A single phenylalanine, set in a loop of the target, lay surrounded by side chains from the nanobody's CDR1, CDR3 and framework. Beside it ran a stretch of strands rich in leucine, valine, isoleucine and more phenylalanine, with charged loop residues elsewhere in the site. The target was a DUF4170 domain-containing protein from Alphaproteobacteria.

This was the target sequence: MINGIQEEQVLYLVFGGELENITQKKMRNPDDIDVVGIFSSYSNAYDVWKEKSQQMVDNALMRYFVVDISRFPHYELGKE

And this was the starting nanobody: EVQLVESGGGLVKPGGSLRLSCAASGFTDLVLIMAWFRQAPGKEREFVSAIIRVGGTLYADSVKGRFTISRDNAKNSLYLQMNSLRAEDTAVYYCAALTADKYKRFSSYWGQGTLVTVSS

Predicted complex (target, then binder):
Amino acid sequence: MINGIQEEQVLYLVFGGELENITQKKMRNPDDIDVVGIFSSYSNAYDVWKEKSQQMVDNALMRYFVVDISRFPHYELGKE
Amino acid sequence: EVQLVESGGGLVKPGGSLRLSCAASGFTDLVLIMAWFRQAPGKEREFVSAIIRVGGTLYADSVKGRFTISRDNAKNSLYLQMNSLRAEDTAVYYCAALTADKYKRFSSYWGQGTLVTVSS
């Protein structure tokens, strides 16, 4: 609860999937993207990302990411 | 074309309930998150609740225990059940979606909003 001092909500997404190859950023199958969770603190998102990454250490193509989506409403495709 | 259309807003007394709906159509990329945001007059738009494609949910602290987000994947619809409404819940409520393409590029989409007024 924040009264009178409310700031923009901070949101983090942890997701991942299998890349087509180790040098590419492209996912092998977009329908198999593993959406792990959304979090209100970076620390919680980082801990989950770390755990997931460690679980998948035997698959070099399996990659997980923490993404700041706090500005959710204002991103457009291709503008970053 | 992607469309999000909210409905269910209205005038309600404190302590009352409303159920918001959002009909979604036209998505071609994977929908990662669907969410509700709200904007009160003179304030910045704030996060209310989100649901990820596998059913996990997140709520702003100010609405936890009172609001419930859900979705119907077959109907491509998002819902917000709002109970125990308070005057501070008065706002325009927006349905939003975040998609990803295969290159992890995000796109966001918004509805036009539906007004919820909580007043005696």

Residues are numbered sequentially along each chain, with no antibody numbering scheme, which makes that loop phenylalanine Phe72. Every structure here was predicted by computer, and every outcome was calculated from the modelled interface rather than measured. Each candidate was made from the best design so far and compared with it, and only mutations that improved on it were carried forward.

The first candidate was F106V, in CDR3, where the binder's Phe106 rested against the target's strand residues Leu13, Phe15 and Val67. The mutation was computed to be unfavorable. The model could no longer place the nanobody with confidence. Valine is hydrophobic too, but it was probably too short to cover the surface that the ring had covered.

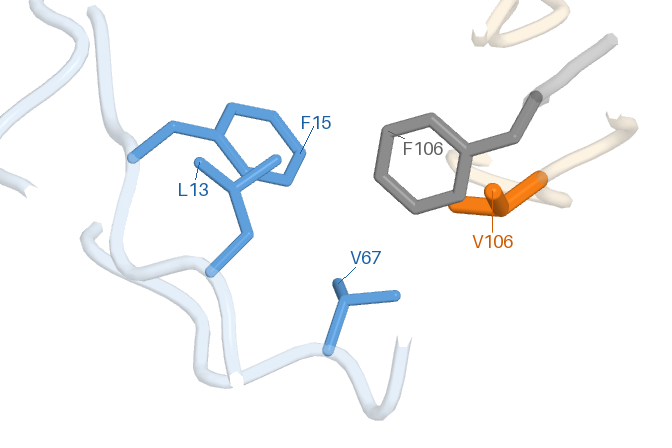
F106V beside the target's Leu13, Phe15 and Val67, with the old side chain in gray, the new one in orange and target residues in blue. Dashes in these pictures mark polar contacts in a single prediction; the text goes by what most predictions agree on, which may be fewer bonds.

Also in CDR3, L98M replaced a leucine that leaned on the target's Phe72. Predicted binding was essentially unchanged, so leucine stayed. Methionine held the contact with Phe72 and reached the target's Ile69 as well, which suggested that a flexible hydrophobic chain of similar size could do the same job.

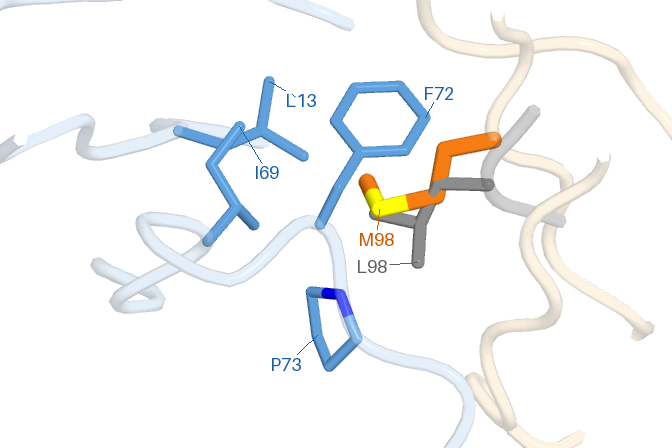
L98M with the target's Leu13, Ile69, Phe72 and Pro73.

Over in CDR1, the binder's Leu32 touched the target's Val35, and L32F put a ring in its place. This candidate was less likely to bind, by the model. It gave no reliable docked arrangement to inspect, though a larger, stiffer side chain may have fitted poorly against the strand.

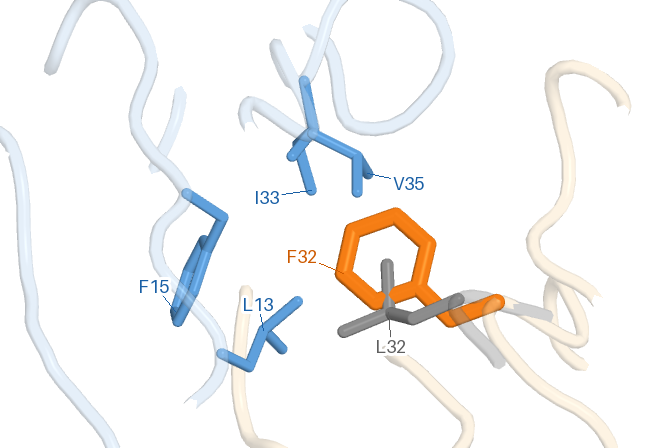
L32F among the target's Leu13, Phe15, Ile33 and Val35.

F106Y added a hydroxyl to the CDR3 ring that met the target's Leu13, Phe15 and Val67. Predicted binding was reduced, and the nanobody's placement became uncertain. Those target side chains offer a hydroxyl no hydrogen-bond partner, so, taken together with the valine result, the patch seemed to prefer something both large and wholly nonpolar.

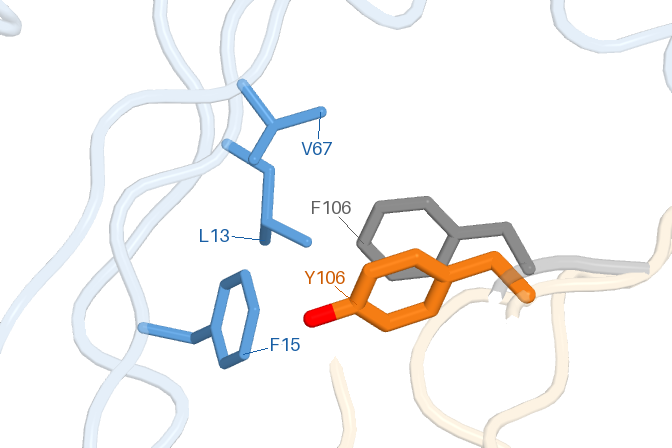
F106Y laid onto the earlier design's pose, near the target's Leu13, Phe15 and Val67.

With L98V, the CDR3 leucine lying against the target's Phe72 became a shorter residue that branches close to the backbone. The change was predicted to diminish binding. No trustworthy complex emerged, but one plausible reading was that valine lacked the reach that leucine and methionine shared.

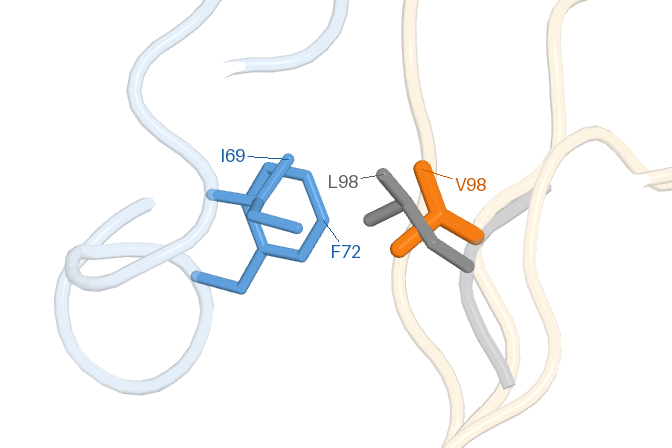
L98V next to the target's Ile69 and Phe72.

In CDR2, Ile52 lay across the target's strand at Val35, Gly37 and Ile38, and I52T made it smaller and more polar. The computed effect was about neutral, and isoleucine was retained. Threonine lost Gly37 but still met Val35 and Ile38, so its similar branched shape apparently preserved enough of the fit.

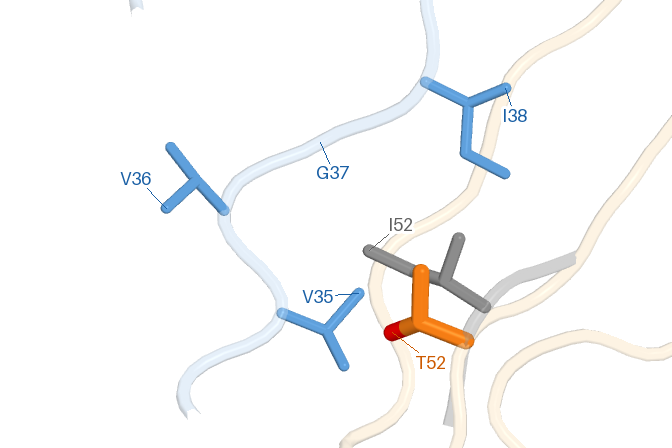
I52T along the target's Val35, Val36, Gly37 and Ile38.

A97L enlarged a CDR3 alanine that only grazed the target's Phe72. By the model, the resulting nanobody was less likely to bind. Its position on the target was too doubtful to read contacts from. Perhaps there was no room for leucine without disturbing the binder's neighboring Ala96 and Leu98, both of which met Phe72.

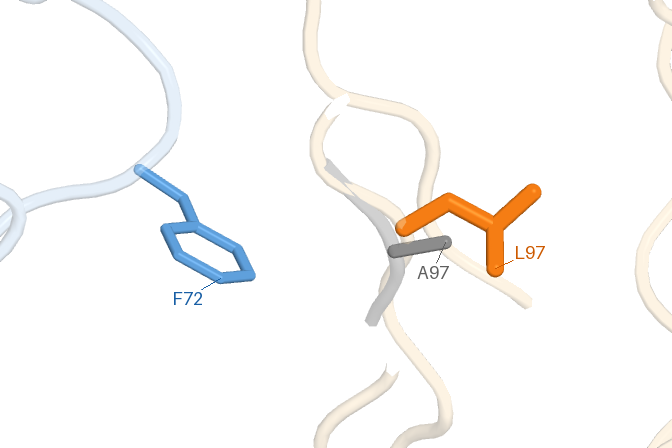
A97L and the target's Phe72.

L98N gave the CDR3 leucine beside the target's Phe72 a replacement of similar shape, ending in an amide. This mutation was computed to be unfavorable, and it left the binding geometry unresolved. A polar amide is costly to bury against a phenyl ring, so position 98 appeared to need hydrophobic character as well as length.

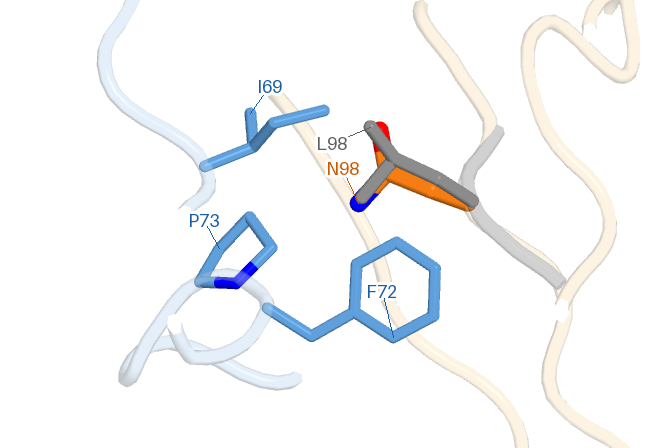
L98N near the target's Ile69, Phe72 and Pro73.

Ala50, in the binder's CDR2, made only glancing contact with the target's Ile38, and A50I put a bulkier hydrophobic group there. Predicted binding was reduced. The model did not settle on a dependable complex, possibly because the added bulk held the nanobody away from the strand.

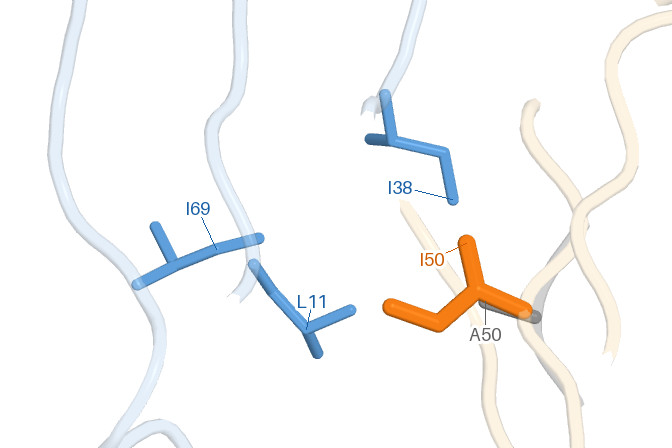
A50I superimposed on the earlier design's pose, with the target's Leu11, Ile38 and Ile69.

K104L changed a CDR3 lysine that lay among the target's Phe15, Met27 and Phe65 and hydrogen-bonded to the backbone of its Lys25. The mutation was predicted to boost binding, and this candidate became the best design so far. Leucine gave up the hydrogen bond but nestled against all the same residues. Elsewhere, the binder's Leu32 picked up the target's Leu13, while the binder's Ile33 lost touch with Phe72. This largely nonpolar pocket had probably been using the hydrocarbon part of lysine, and leucine could supply that without bringing a charge.

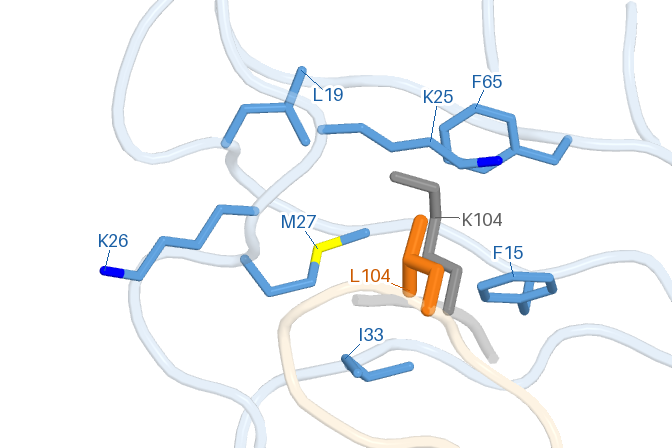
K104L amid target residues including Phe15, Lys25, Met27 and Phe65.

Nearby in CDR3, K102E reversed a charge. The binder's Lys102 touched the target's Lys26 and Pro30, bringing like charges close together, and shared a backbone hydrogen bond with the target's Met27. Predicted binding stayed about where it was, and the mutation was not kept. Glutamate formed a salt bridge with Lys26 and preserved the backbone bond but lost Pro30, while the binder's Leu98 reached the target's Ile69. Salt bridges exposed to water often earn little, which may have been the case here.

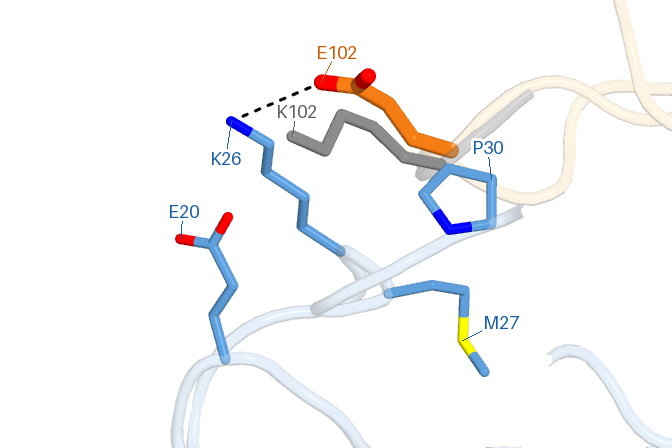
K102E with the target's Glu20, Lys26, Met27 and Pro30.

V54N placed an amide in CDR2, where valine had merely brushed the target's Val35. Predicted binding was improved, so V54N joined K104L in the best design so far. Asparagine hydrogen-bonded to the target's backbone at Val35 and Val36, likely satisfying polar groups on the strand that valine could not. The binder's Leu32 and Ile33 also closed in on the target's Val35 and Phe72, respectively, and framework Phe47 gained a backbone hydrogen bond to the target's Gln9.

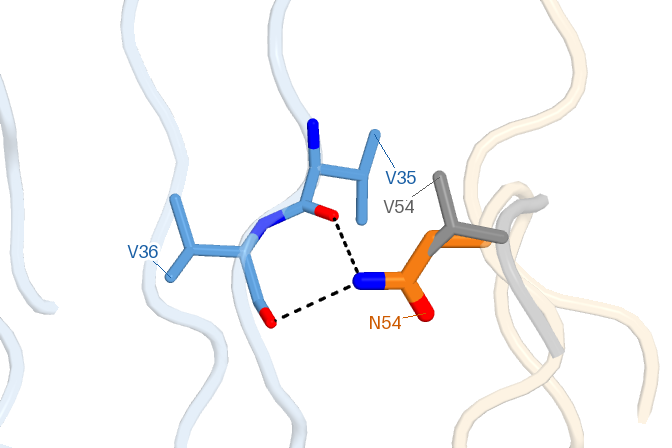
V54N beside the target's Val35 and Val36.

The binder's Ile33, in CDR1, spanned the target's Leu13, Ile38 and Phe72, and I33K exchanged it for a long, charged side chain. The mutation was computed to be strongly unfavorable. No credible binding arrangement remained. Lysine would presumably have had to bury its charge in the hydrophobic heart of the site, with nothing to pair with.

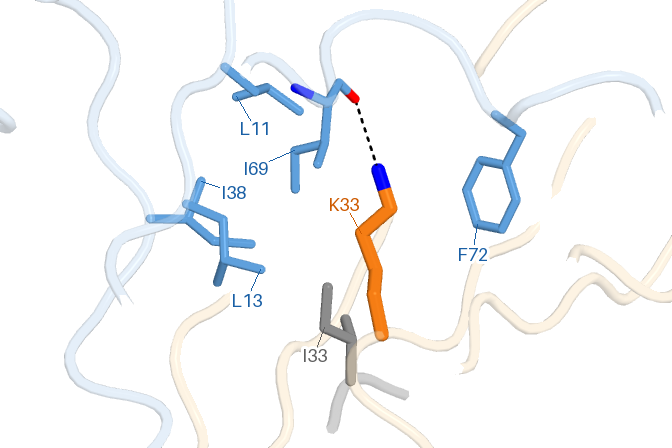
I33K among the target's Leu11, Leu13, Ile38, Ile69 and Phe72.

S108A removed the hydroxyl from a CDR3 serine that, at this stage, rested against the target's Phe72. The candidate was about as likely to bind as before, by the model, and serine remained. Alanine touched both Phe72 and the target's Tyr75, suggesting that the hydroxyl was contributing little.

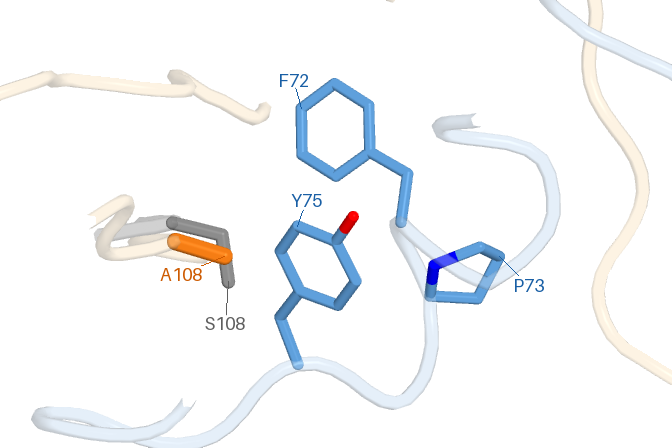
S108A near the target's Phe72, Pro73 and Tyr75.

Tyr103 of CDR3 lay along the target's Lys26, and Y103V traded its ring for a small branched group. This was predicted to diminish binding sharply. Valine still touched Lys26, and the binder's Arg53 gained a hydrogen bond to the backbone of the target's Asp31. However, the binder's Leu32 came away from the target's Leu13 and Val35, and framework Phe47 lost its bond to Gln9. The broad ring may have helped to seat the whole nanobody, although the local contact alone did not explain so large a loss.

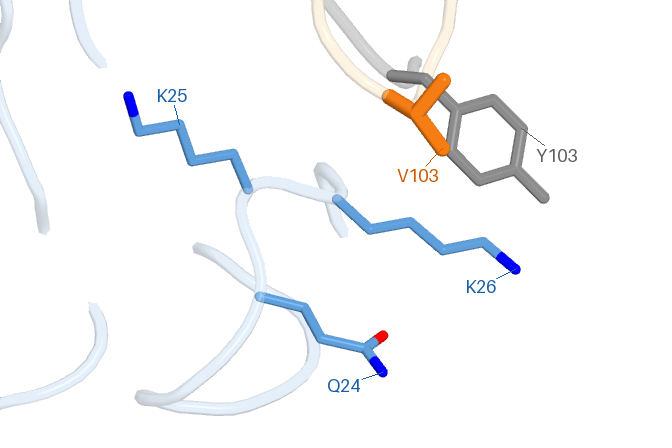
Y103V with the target's Gln24, Lys25 and Lys26.

Y103W replaced the same tyrosine, again next to the target's Lys26, with tryptophan. Here predicted binding was little changed, and tyrosine kept its place. Tryptophan maintained the Lys26 contact, though the binder's Leu32 slipped off the target's Val35. Either aromatic face could plausibly support the long lysine chain in a way that valine could not.

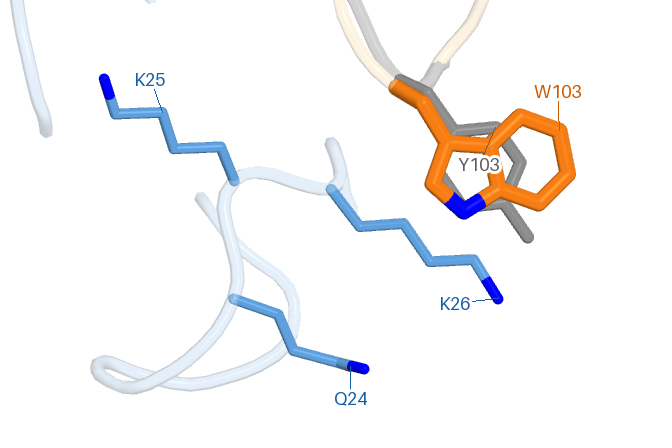
Y103W alongside the target's Gln24, Lys25 and Lys26.

A50L put leucine at the CDR2 alanine that just skimmed the target's Ile38. By the model, this candidate was far less likely to bind. Leucine did press against Ile38, and the binder's Arg53 bonded to the target's Asp31 backbone. But in CDR1, Leu32 and Ile33 both lost the target's Leu13, and Leu32 lost Val35 too. As with isoleucine, a larger residue at position 50 probably acted as a wedge.

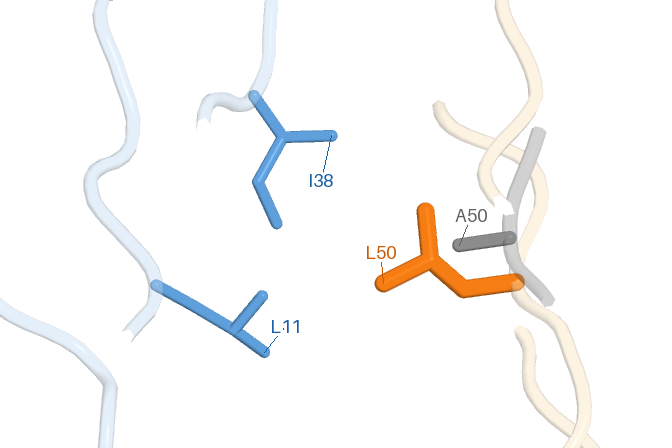
A50L next to the target's Leu11 and Ile38.

L30P introduced proline into CDR1, in place of a leucine that contacted the target's Ile33. The mutation was computed to be favorable and was added to the best design so far. The new proline sat against the target's own Pro30. The binder's Arg53 gained the hydrogen bond to the target's Asp31 backbone, while its Leu32 lost the target's Leu13 and its Phe47 lost the bond to Gln9. Proline restricts the backbone and may have steadied CDR1 in a suitable shape. The Arg53 bond was unlikely to be the whole reason, since it had also appeared in unfavorable candidates.

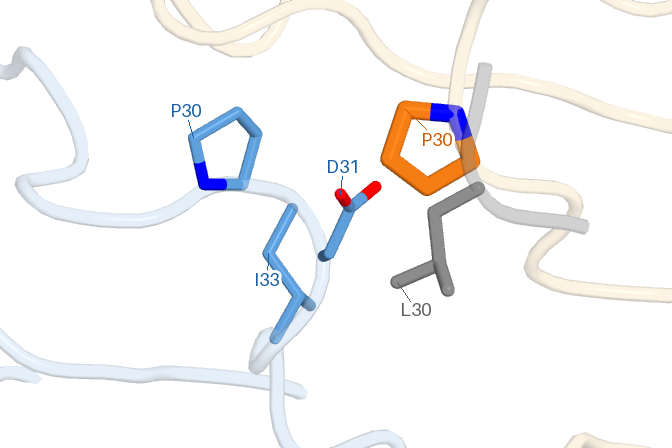
L30P with the target's Pro30, Asp31 and Ile33.

On this new background, S108A was tried again, with the CDR3 serine still against the target's Phe72. Predicted binding was once more effectively unchanged, and the mutation was left out. Alanine simply kept the Phe72 contact, so either small side chain seemed adequate.

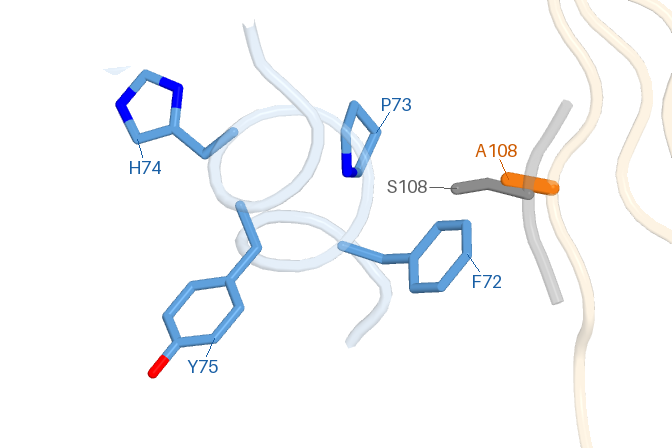
S108A beside the target's Phe72, Pro73, His74 and Tyr75.

The best design overall was therefore L30P/V54N/K104L. Its predicted binding was greatly improved over the start, and its interface was modelled with confidence.

This was its sequence: EVQLVESGGGLVKPGGSLRLSCAASGFTDPVLIMAWFRQAPGKEREFVSAIIRNGGTLYADSVKGRFTISRDNAKNSLYLQMNSLRAEDTAVYYCAALTADKYLRFSSYWGQGTLVTVSS

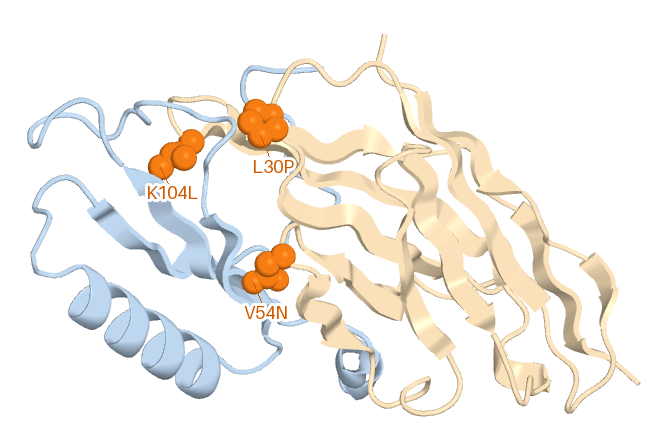
The whole final complex, with the target in pale blue, the binder in pale orange and the side chains of L30P/V54N/K104L as orange spheres.

So what did this target want from a binder? Above all, the predictions favored well-fitted hydrophobic cover for its Phe72 and nearby strands. On the binder, that meant isoleucine at 33, leucine at 32, leucine or methionine at 98 and phenylalanine at 106, with leucine preferred to lysine at 104. The binder's Phe37, Phe47, Leu58, Ala96 and Trp110 also lined the modelled interface but were never varied.

Around that core, the predictions favored asparagine at binder position 54 to bond with the target's strand backbone, proline at 30 against the target's Pro30, and an aromatic ring at 103 along the target's Lys26. They were largely indifferent to the mutations tried at 52, 102 and 108. What they argued against was a positive charge at 33, a polar group or a shorter side chain at 98 or 106, loss of the ring at 103, a ring at 32, and extra bulk in place of the alanines at 50 and 97.